# What makes a nanobody better against ThiS? A question-and-answer walk through one design run

One arginine stands out on the face of ThiS studied here: it is a positive charge at the edge of a mostly greasy patch, with a glutamate close by. The target is the sulfur carrier protein ThiS from Verrucomicrobiae, a small protein that carries sulfur for thiamin synthesis. The binder is a nanobody. Everything said here about structure and binding comes from computer prediction, not from experiment.

Target sequence: MTITLNGESREVEGGACPVTELLERLGLAGQPVLVELNGQALLRGEFASQEVTEGAEVEVIRMVAGG

Starting nanobody sequence: QVQLVESGGGLVQAGGSLRLSCAASGSTFGILFMGWYRQAPGKQRDFLAVINNRGSTDYADSVKGRFTISRDNAKNTAYLQMNSLKVEDTAVYYCAAIEKGKYSPNYWGQGTQVTVSS

Computed backbone of the complex, before any changes:
Amino acid sequence: MTITLNGESREVEGGACPVTELLERLGLAGQPVLVELNGQALLRGEFASQEVTEGAEVEVIRMVAGG
Amino acid sequence: QVQLVESGGGLVQAGGSLRLSCAASGSTFGILFMGWYRQAPGKQRDFLAVINNRGSTDYADSVKGRFTISRDNAKNTAYLQMNSLKVEDTAVYYCAAIEKGKYSPNYWGQGTQVTVSS
């Protein structure tokens, strides 16, 4: 499926999936991240219940100090 | 534009408690996350806690169980309740916000000093 990831078009192998699986497909499993999915703010405990579909707008935000 | 103003910092004895507040003003409608960071002298700024606009929270492992983030949506204010404070918690504490469509915190407060004395 094709999504917009941090403002850039990205091809992701496979179809629609929960946010948890999307992060695995992106190599970010277990990383301390926040997610905005189609403008909706998600925290780690919400990832499994939210589905990413074709054309989704996804922002991934690392929780590490940036300064 | 959004302004963040921290308050509630100060001097506290080890083992004590302190509650920080972060008041957001301006065009706050698009704020999706609010969070707390801290920076001790000579150290990097560390993530502590985050809350989304629905009240879900997450914490750094180092403060889980001692610190609690909350928010009052009517006042556009986030709080950090800090319990069982240690000398090592001495730092400048910063409020941060992440606006819809951003990939990192894009609003920061000026910081409030917290000093924990033994």

Residues are numbered sequentially along each chain, so antibody numbering schemes do not apply.

The arginine is Arg44 of the target, and the glutamate is Glu46. Leu34, Ala41, Leu43 and Ile61 of the target form the greasy patch, and Met63 and Ala65 extend it toward the C-terminal tail. In the starting model, the binder's CDR1 places Phe33 over the patch. CDR2 supplies Val50 and several polar side chains, including Asp58, which forms a salt bridge with Arg44. CDR3 runs past Ile61 and the target's Asn6, while framework residues Tyr37 and Phe47 cover Ala65 and Met63. Each variant below is compared with the incumbent, the best design so far.

## Phe33Glu + Val50Phe

Q: In the binder's CDR1, Phe33 lies against target residues Leu34, Glu36, Ala41, Leu42, Leu43 and Ile61. Val50, in CDR2, touches Leu34 and Leu43. How does a variant with both edits fare?

A: It underperforms in silico, so the starting design remains the incumbent. The model finds no trustworthy placement for either new side chain. A likely reason is that a negative charge at 33 suits neither the greasy patch nor nearby Glu36, though the pair cannot be separated.

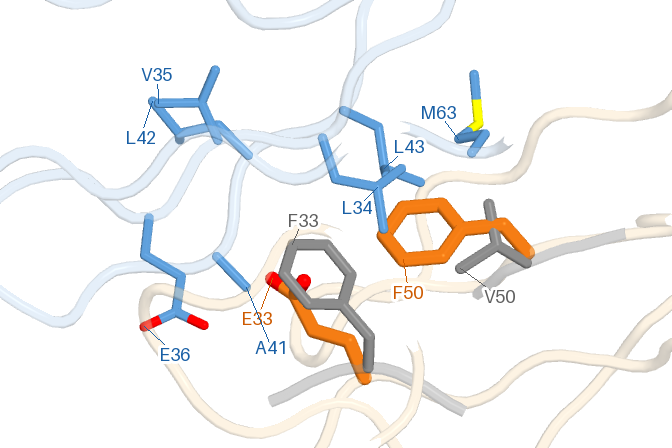
Phe33Glu + Val50Phe laid onto the earlier design's pose, with the old side chains gray, the new ones orange and target residues including Leu34, Ala41 and Leu43 blue. Dashes in these pictures mark polar contacts in a single prediction; the text goes by what most predictions agree on, which may be fewer bonds.

## Arg54His + Pro105Ile

Q: Arg54 in CDR2 lies along the target's Gln40, hydrogen-bonds to the backbone of Ala41 and forms a salt bridge with Glu46. Pro105 in CDR3 has no lasting contact. What follows from changing both?

A: This variant outperforms the incumbent in silico and replaces it. That is surprising on contacts alone: His54 has no lasting partner in this model, and Ile105 only grazes Ile61. Asp58 now also lies against Arg44, while Phe33 loses Ile61 and Lys100 loses Gly39. The contacts do not explain the gain, and the two edits share it.

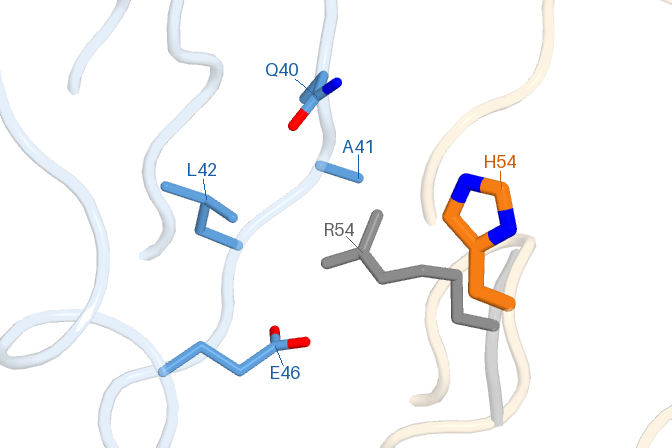
Arg54His, shown with target residues Gln40, Ala41, Leu42 and Glu46.

## Ile98Thr

Q: Ile98 in CDR3 rests against the target's Ile61. What does threonine do there?

A: The variant underperforms in silico, and the incumbent stays. Thr98 still touches Ile61, so the contact survives in name. Threonine is more polar than isoleucine, which probably makes it a poorer partner for a greasy neighbor.

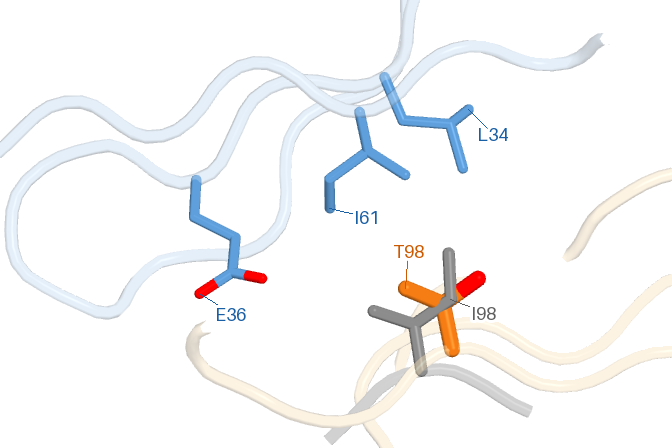
Ile98Thr, shown with target residues Leu34, Glu36 and Ile61.

## Asn52Thr + Tyr103Gly

Q: Asn52 in CDR2 hydrogen-bonds to the backbone of the target's Ala41 and to Glu46. Tyr103 in CDR3 hydrogen-bonds through its side chain to the backbone of Asn6 and Gly7, and lies against Asn6 and Glu59. Can the design afford to change both?

A: In silico it can: the variant outperforms the incumbent and takes its place. Thr52 now sits against Ala41 and Leu43, and Gly103 makes only light contact with Glu59, Val60 and Ile61. Nearby, His54 reaches Ala41 and Ser56 reaches Leu43, while Leu32 loses Ala41 and Phe33 loses Leu42. Threonine's methyl group plausibly suits the nonpolar surface under position 52, but the share due to each edit is unknown.

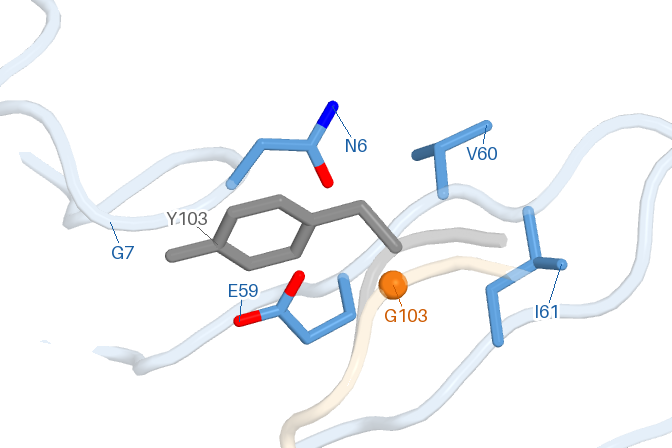
Tyr103Gly, shown with target residues Asn6, Gly7, Glu59, Val60 and Ile61.

## Thr52Ser + Asp58Ser

Q: Thr52 touches the target's Ala41 and Leu43, and Asp58, also in CDR2, holds Arg44 by contact and salt bridge. What if both become serine?

A: The variant underperforms by a wide margin in silico, and the incumbent is kept. Ser52 only grazes Glu36, Ser58 only grazes Leu43, and Ser56 loses Leu43 as well. Serine has no charge to pair with Arg44, which may account for much of the drop, although Thr52Ser is changed at the same time.

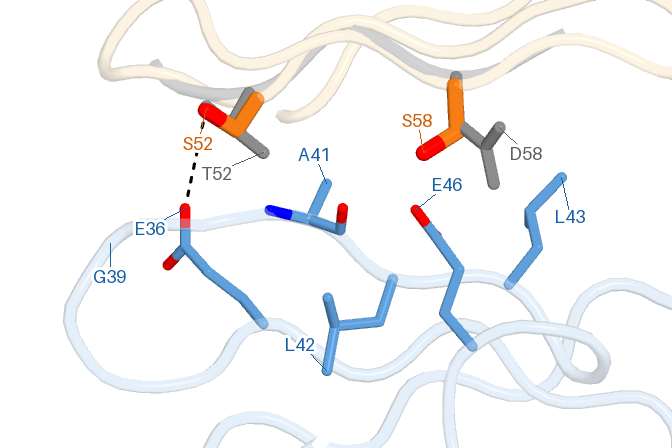
Thr52Ser + Asp58Ser, with the old binder laid onto the new pose and target residues including Glu36, Ala41, Leu43 and Glu46.

## Thr52Tyr

Q: Thr52 again starts from its contacts with the target's Ala41 and Leu43. What does a large aromatic side chain do in its place?

A: Predicted performance falls sharply: the variant far underperforms the incumbent in silico, and Thr52 stays. The model gives no reliable position for Tyr52. Its bulk is probably too much for a spot that threonine fills.

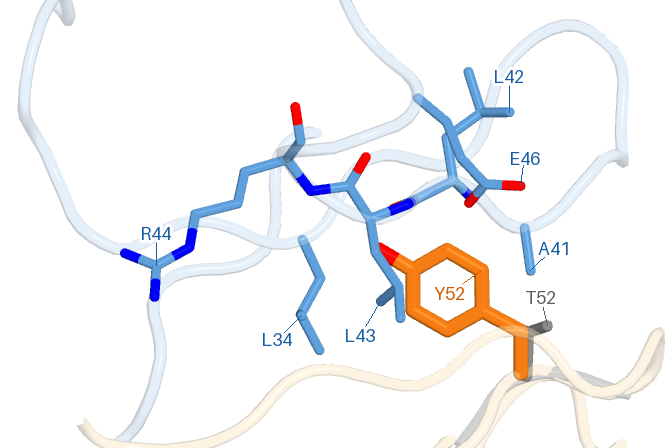
Thr52Tyr laid onto the earlier design's pose, with target residues including Leu34, Ala41, Leu43 and Glu46.

## Phe33Met

Q: Phe33 now touches the target's Leu34, Ala41 and Leu43. Is methionine, also greasy but not aromatic, an adequate stand-in?

A: Not by these predictions; the variant underperforms heavily in silico and the incumbent holds. Met33 keeps only Leu34. Val50 loses Leu34, His54 loses Ala41, and Lys64 comes near Arg44, a like charge. A new contact between Arg45 and Ala65 does not make up for this. The likely lesson is that greasiness alone does not replace the broad aromatic ring.

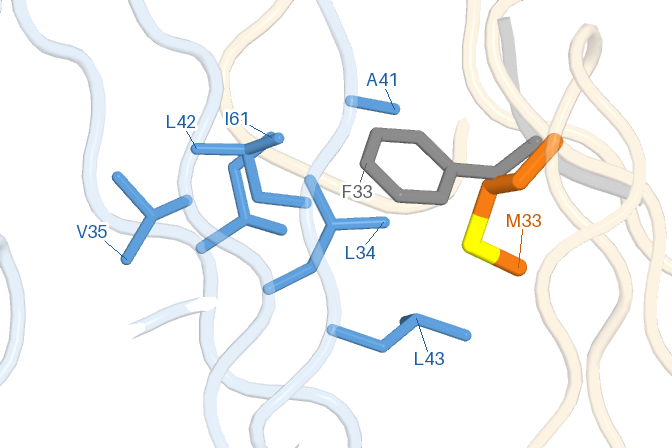
Phe33Met, shown with target residues including Leu34, Ala41, Leu43 and Ile61.

## Phe29Ser

Q: Phe29 sits in CDR1 but has no lasting contact with the target. Does its identity matter?

A: It appears to, since the variant outperforms the incumbent in silico and becomes the new one. Ser29 touches nothing on the target either; the only change is that framework residue Arg45 now lies against Ala65. The contacts offer little explanation. Serine may simply suit a position away from the interface better than a greasy ring does.

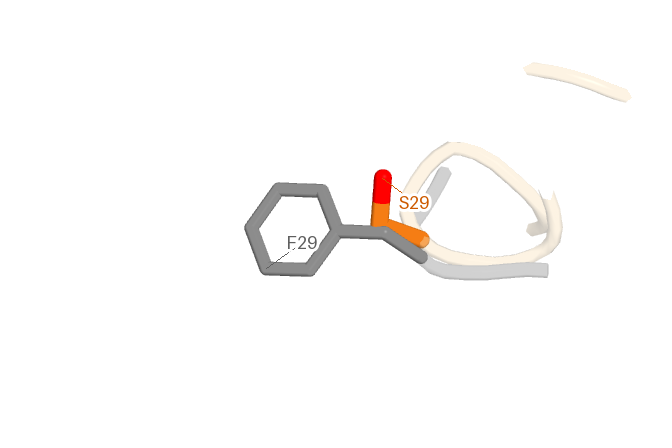
Phe29Ser, with no target residue close enough to be drawn.

## Val50Ile + Asp58Ser

Q: Val50 touches the target's Leu34 and Leu43, while Asp58 pairs with Arg44. What happens when the first grows slightly and the second loses its charge?

A: The variant falls far short of the incumbent, which it underperforms in silico, and is not carried forward. Ile50 keeps both of Val50's contacts, and Leu32 gains Ala41. Ser58, however, only grazes Leu43, and the salt bridge is gone. That loss is the likelier cause, as in the earlier variant with Asp58Ser, though neither tests the edit alone.

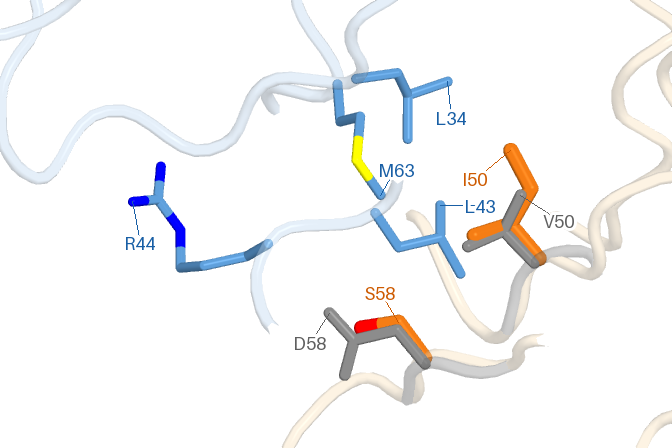
Val50Ile + Asp58Ser, shown with target residues Leu34, Leu43, Arg44 and Met63.

## Ile98Val + Ser104Thr

Q: Ile98 lies against the target's Ile61, and Ser104, also in CDR3, makes slight contact with the same residue. What do these two small edits do together?

A: Together they outperform the incumbent in silico and are carried forward. Val98 still rests against Ile61, and Thr104 still grazes it. With the contacts unchanged, the model does not show where the gain comes from; it does show that a slightly smaller greasy side chain is accepted at 98.

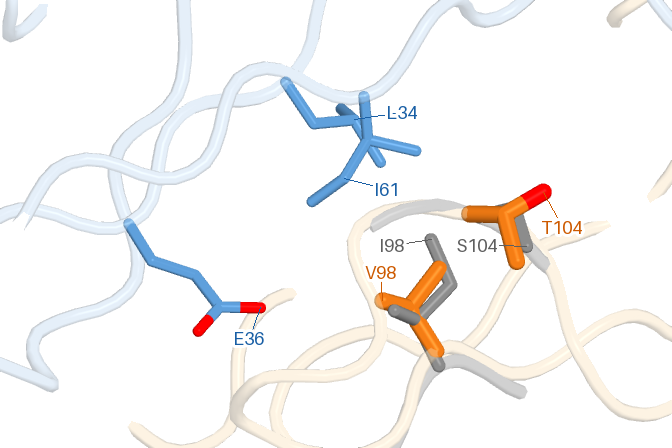
Ile98Val + Ser104Thr, shown with target residues Leu34, Glu36 and Ile61.

## Gly101Arg + Thr104Phe

Q: Gly101 in CDR3 uses its own backbone to hydrogen-bond to the target's Glu36, and Thr104 grazes Ile61. Do two much larger side chains alter the picture?

A: Hardly: the variant performs level with the incumbent in silico, and the incumbent is retained. Arg101 keeps the backbone hydrogen bond, and Phe104 touches Ile61 as lightly as before, although Phe33 loses Glu36. Since position 101 works through its backbone, its side chain may matter less.

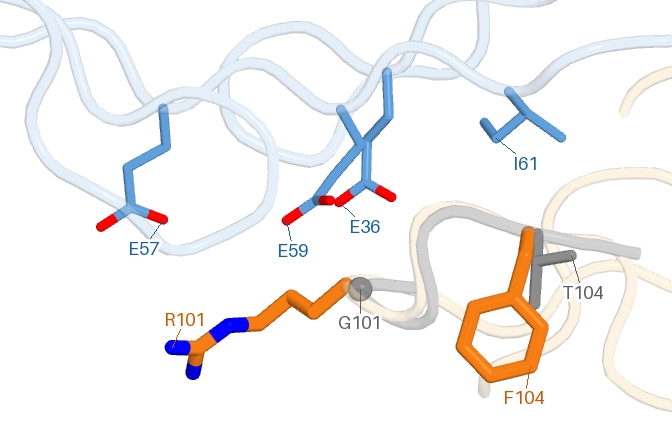
Gly101Arg + Thr104Phe, shown with target residues Glu36, Glu57, Glu59 and Ile61.

## Ser56Arg + Val98Arg

Q: Ser56 in CDR2 touches the target's Leu43 and hydrogen-bonds to Glu46. Val98 rests against Ile61. How does the design take an arginine at each position?

A: Badly, according to the predictions: it underperforms the incumbent by a large margin in silico and is dropped. Neither arginine has a dependable modelled position. A charge facing greasy Ile61 is a plausible problem, but the damage cannot be divided between the edits.

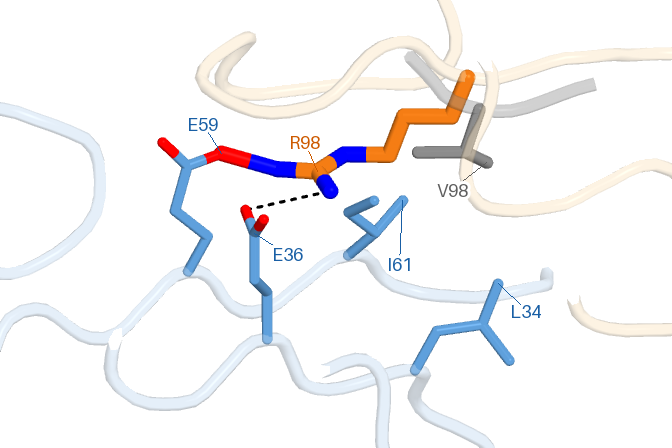
Val98Arg, shown with target residues Leu34, Glu36, Glu59 and Ile61.

## Phe33Ile

Q: Phe33 touches the target's Leu34, Glu36, Ala41 and Leu43. Can a branched, greasy isoleucine replace it?

A: The variant greatly underperforms the incumbent in silico, so Phe33 stays. Ile33 keeps Leu34 and Ala41 only. Gly103 and Thr104 gain hydrogen bonds to the backbone of Arg62, and His54 gains Gln40, yet Tyr37 loses Met63, Val50 loses Leu34 and Asp58 loses its packing against Arg44. Isoleucine is probably too small to cover what phenylalanine covers.

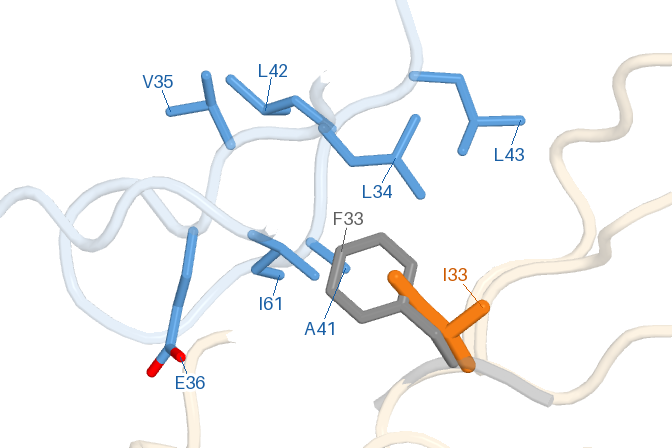
Phe33Ile, shown with target residues including Leu34, Glu36, Ala41 and Leu43.

## Gly103His + Ile105Gly

Q: Gly103 lightly touches the target's Glu59, Val60 and Ile61, and Ile105 lightly touches Ile61, Arg62 and Met63. What if the first gains a side chain and the second loses one?

A: The variant underperforms in silico, leaving the incumbent in place. His103 lies against Asn6 and hydrogen-bonds to Glu59, and Leu32 gains Ala41, but Gly105 has no lasting contact and Phe33 loses Glu36. Losing the greasy side chain at 105 may outweigh the new polar contacts, though the edits are not tested apart.

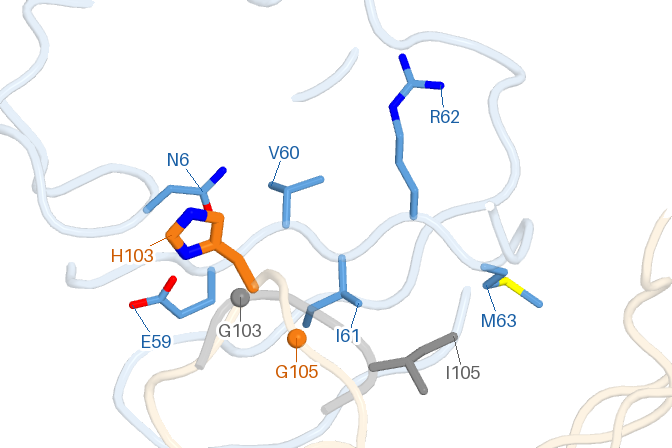
Gly103His + Ile105Gly, shown with target residues including Asn6, Glu59, Ile61 and Met63.

## Ser56Trp + Thr57Ile

Q: Ser56 touches the target's Leu43 and hydrogen-bonds to Glu46, while neighboring Thr57 only grazes Leu43. What do two bulkier, greasier side chains do here?

A: This variant underperforms strongly in silico, and the incumbent remains. Neither Trp56 nor Ile57 is placed reliably. Tryptophan is much larger than serine and probably does not fit the space, but Thr57Ile may contribute too.

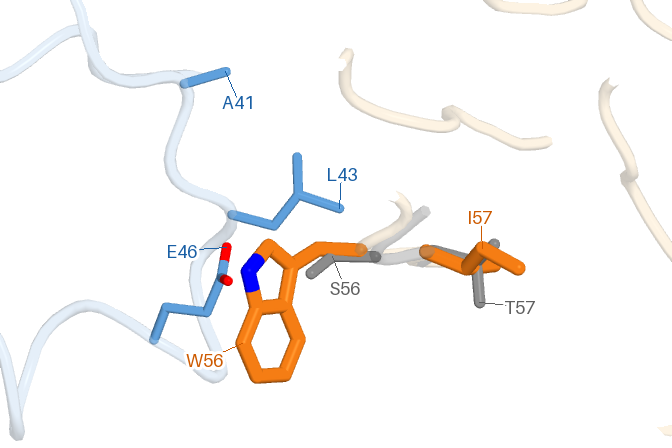
Ser56Trp + Thr57Ile laid onto the earlier design's pose, with target residues Ala41, Leu43 and Glu46.

## Ser56Tyr + Val98Trp

Q: Ser56 holds its contacts with the target's Leu43 and Glu46, and Val98 rests against Ile61. Does an aromatic ring at each position add anything useful?

A: It adds contact but no predicted benefit; the variant far underperforms the incumbent in silico and is set aside. Trp98 touches both Leu34 and Ile61. Tyr56 lies against Glu46 but loses the hydrogen bond and Leu43, and Phe33 loses Glu36. Excess bulk is a reasonable suspect at either position.

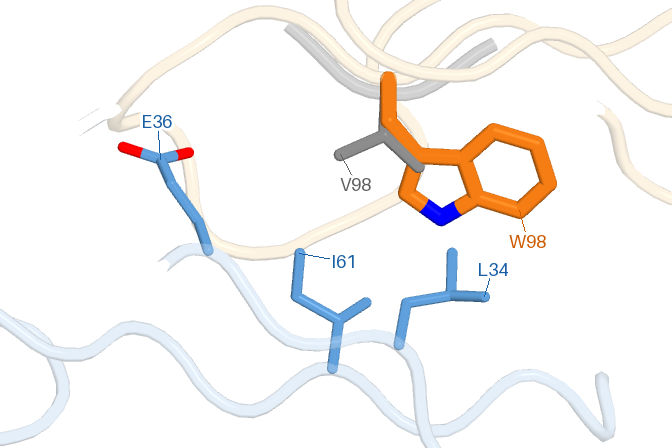
Val98Trp, shown with target residues Leu34, Glu36 and Ile61.

## Phe33Ile + Ile105Val

Q: Phe33 covers the target's Leu34, Glu36, Ala41 and Leu43, and Ile105 grazes Ile61, Arg62 and Met63. What if both are trimmed?

A: The variant underperforms by a large margin in silico, and the incumbent stands. Ile33 keeps only Ala41, and Val105 only grazes Arg62. Val50 trades Leu43 for Met63, Asp58 loses its packing against Arg44, and Gly103 gains a backbone hydrogen bond with Arg62. The smaller side chain at 33 is again the likely weakness, since Phe33Ile alone also does badly.

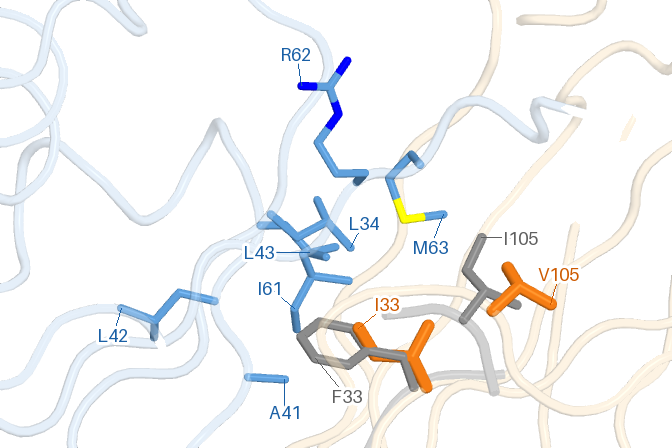
Phe33Ile + Ile105Val, shown with target residues including Leu34, Ala41, Ile61 and Met63.

## The best design and what this target wants

The overall best is the incumbent that came out of Ile98Val + Ser104Thr. It outperforms the starting design by a wide margin in silico, and its predicted interface is confident.

Final nanobody sequence: QVQLVESGGGLVQAGGSLRLSCAASGSTSGILFMGWYRQAPGKQRDFLAVITNHGSTDYADSVKGRFTISRDNAKNTAYLQMNSLKVEDTAVYYCAAVEKGKGTINYWGQGTQVTVSS

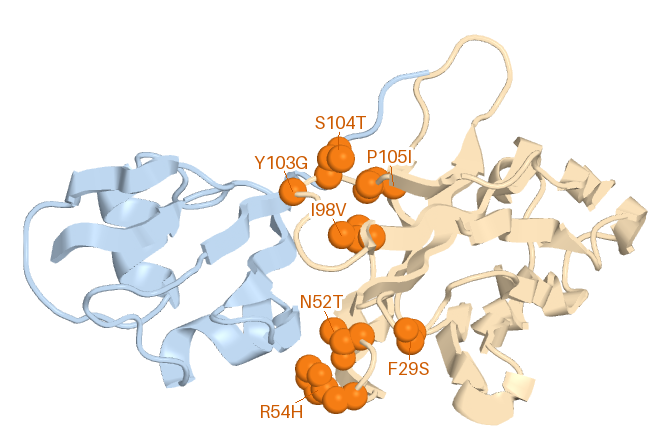
The whole final complex, with the target pale blue, the binder pale orange and the side chains that differ from the start shown as orange spheres.

The predictions favor a large aromatic side chain at binder position 33, over the target's Leu34, Ala41 and Leu43. Methionine and isoleucine each fail there alone, and glutamate fails in company. They also favor an acid at 58 to pair with Arg44: both variants with serine there do far worse, although each carries a second edit.

Around these anchors, compact side chains do best. Threonine suits 52, where tyrosine alone is costly. Serine suits 56, touching Leu43 and Glu46; arginine, tryptophan and tyrosine all accompany large losses there, always alongside another edit. At 98, facing Ile61, a small greasy residue is favored. Threonine alone does worse than isoleucine, and arginine and tryptophan appear only in poor pairs. Valine at 50 touches Leu34 and Leu43, but no variant tests it alone.

Elsewhere the evidence is softer. Position 101 contributes a backbone hydrogen bond to Glu36 and seems tolerant of its side chain. His54 contacts Ala41 and Glu46 in the final model, yet its edit arrived with another. Serine at 29 helps without touching the target. The framework's Tyr37, Phe47 and Trp108 cover Met63 and Ala65, and Gln39 hydrogen-bonds to the backbone of Gly67; none of these was varied.

What the predictions advise against is shrinking the ring at 33, removing the charge at 58, or crowding 52. Extra contacts are no guarantee either: several variants gain some and still do worse.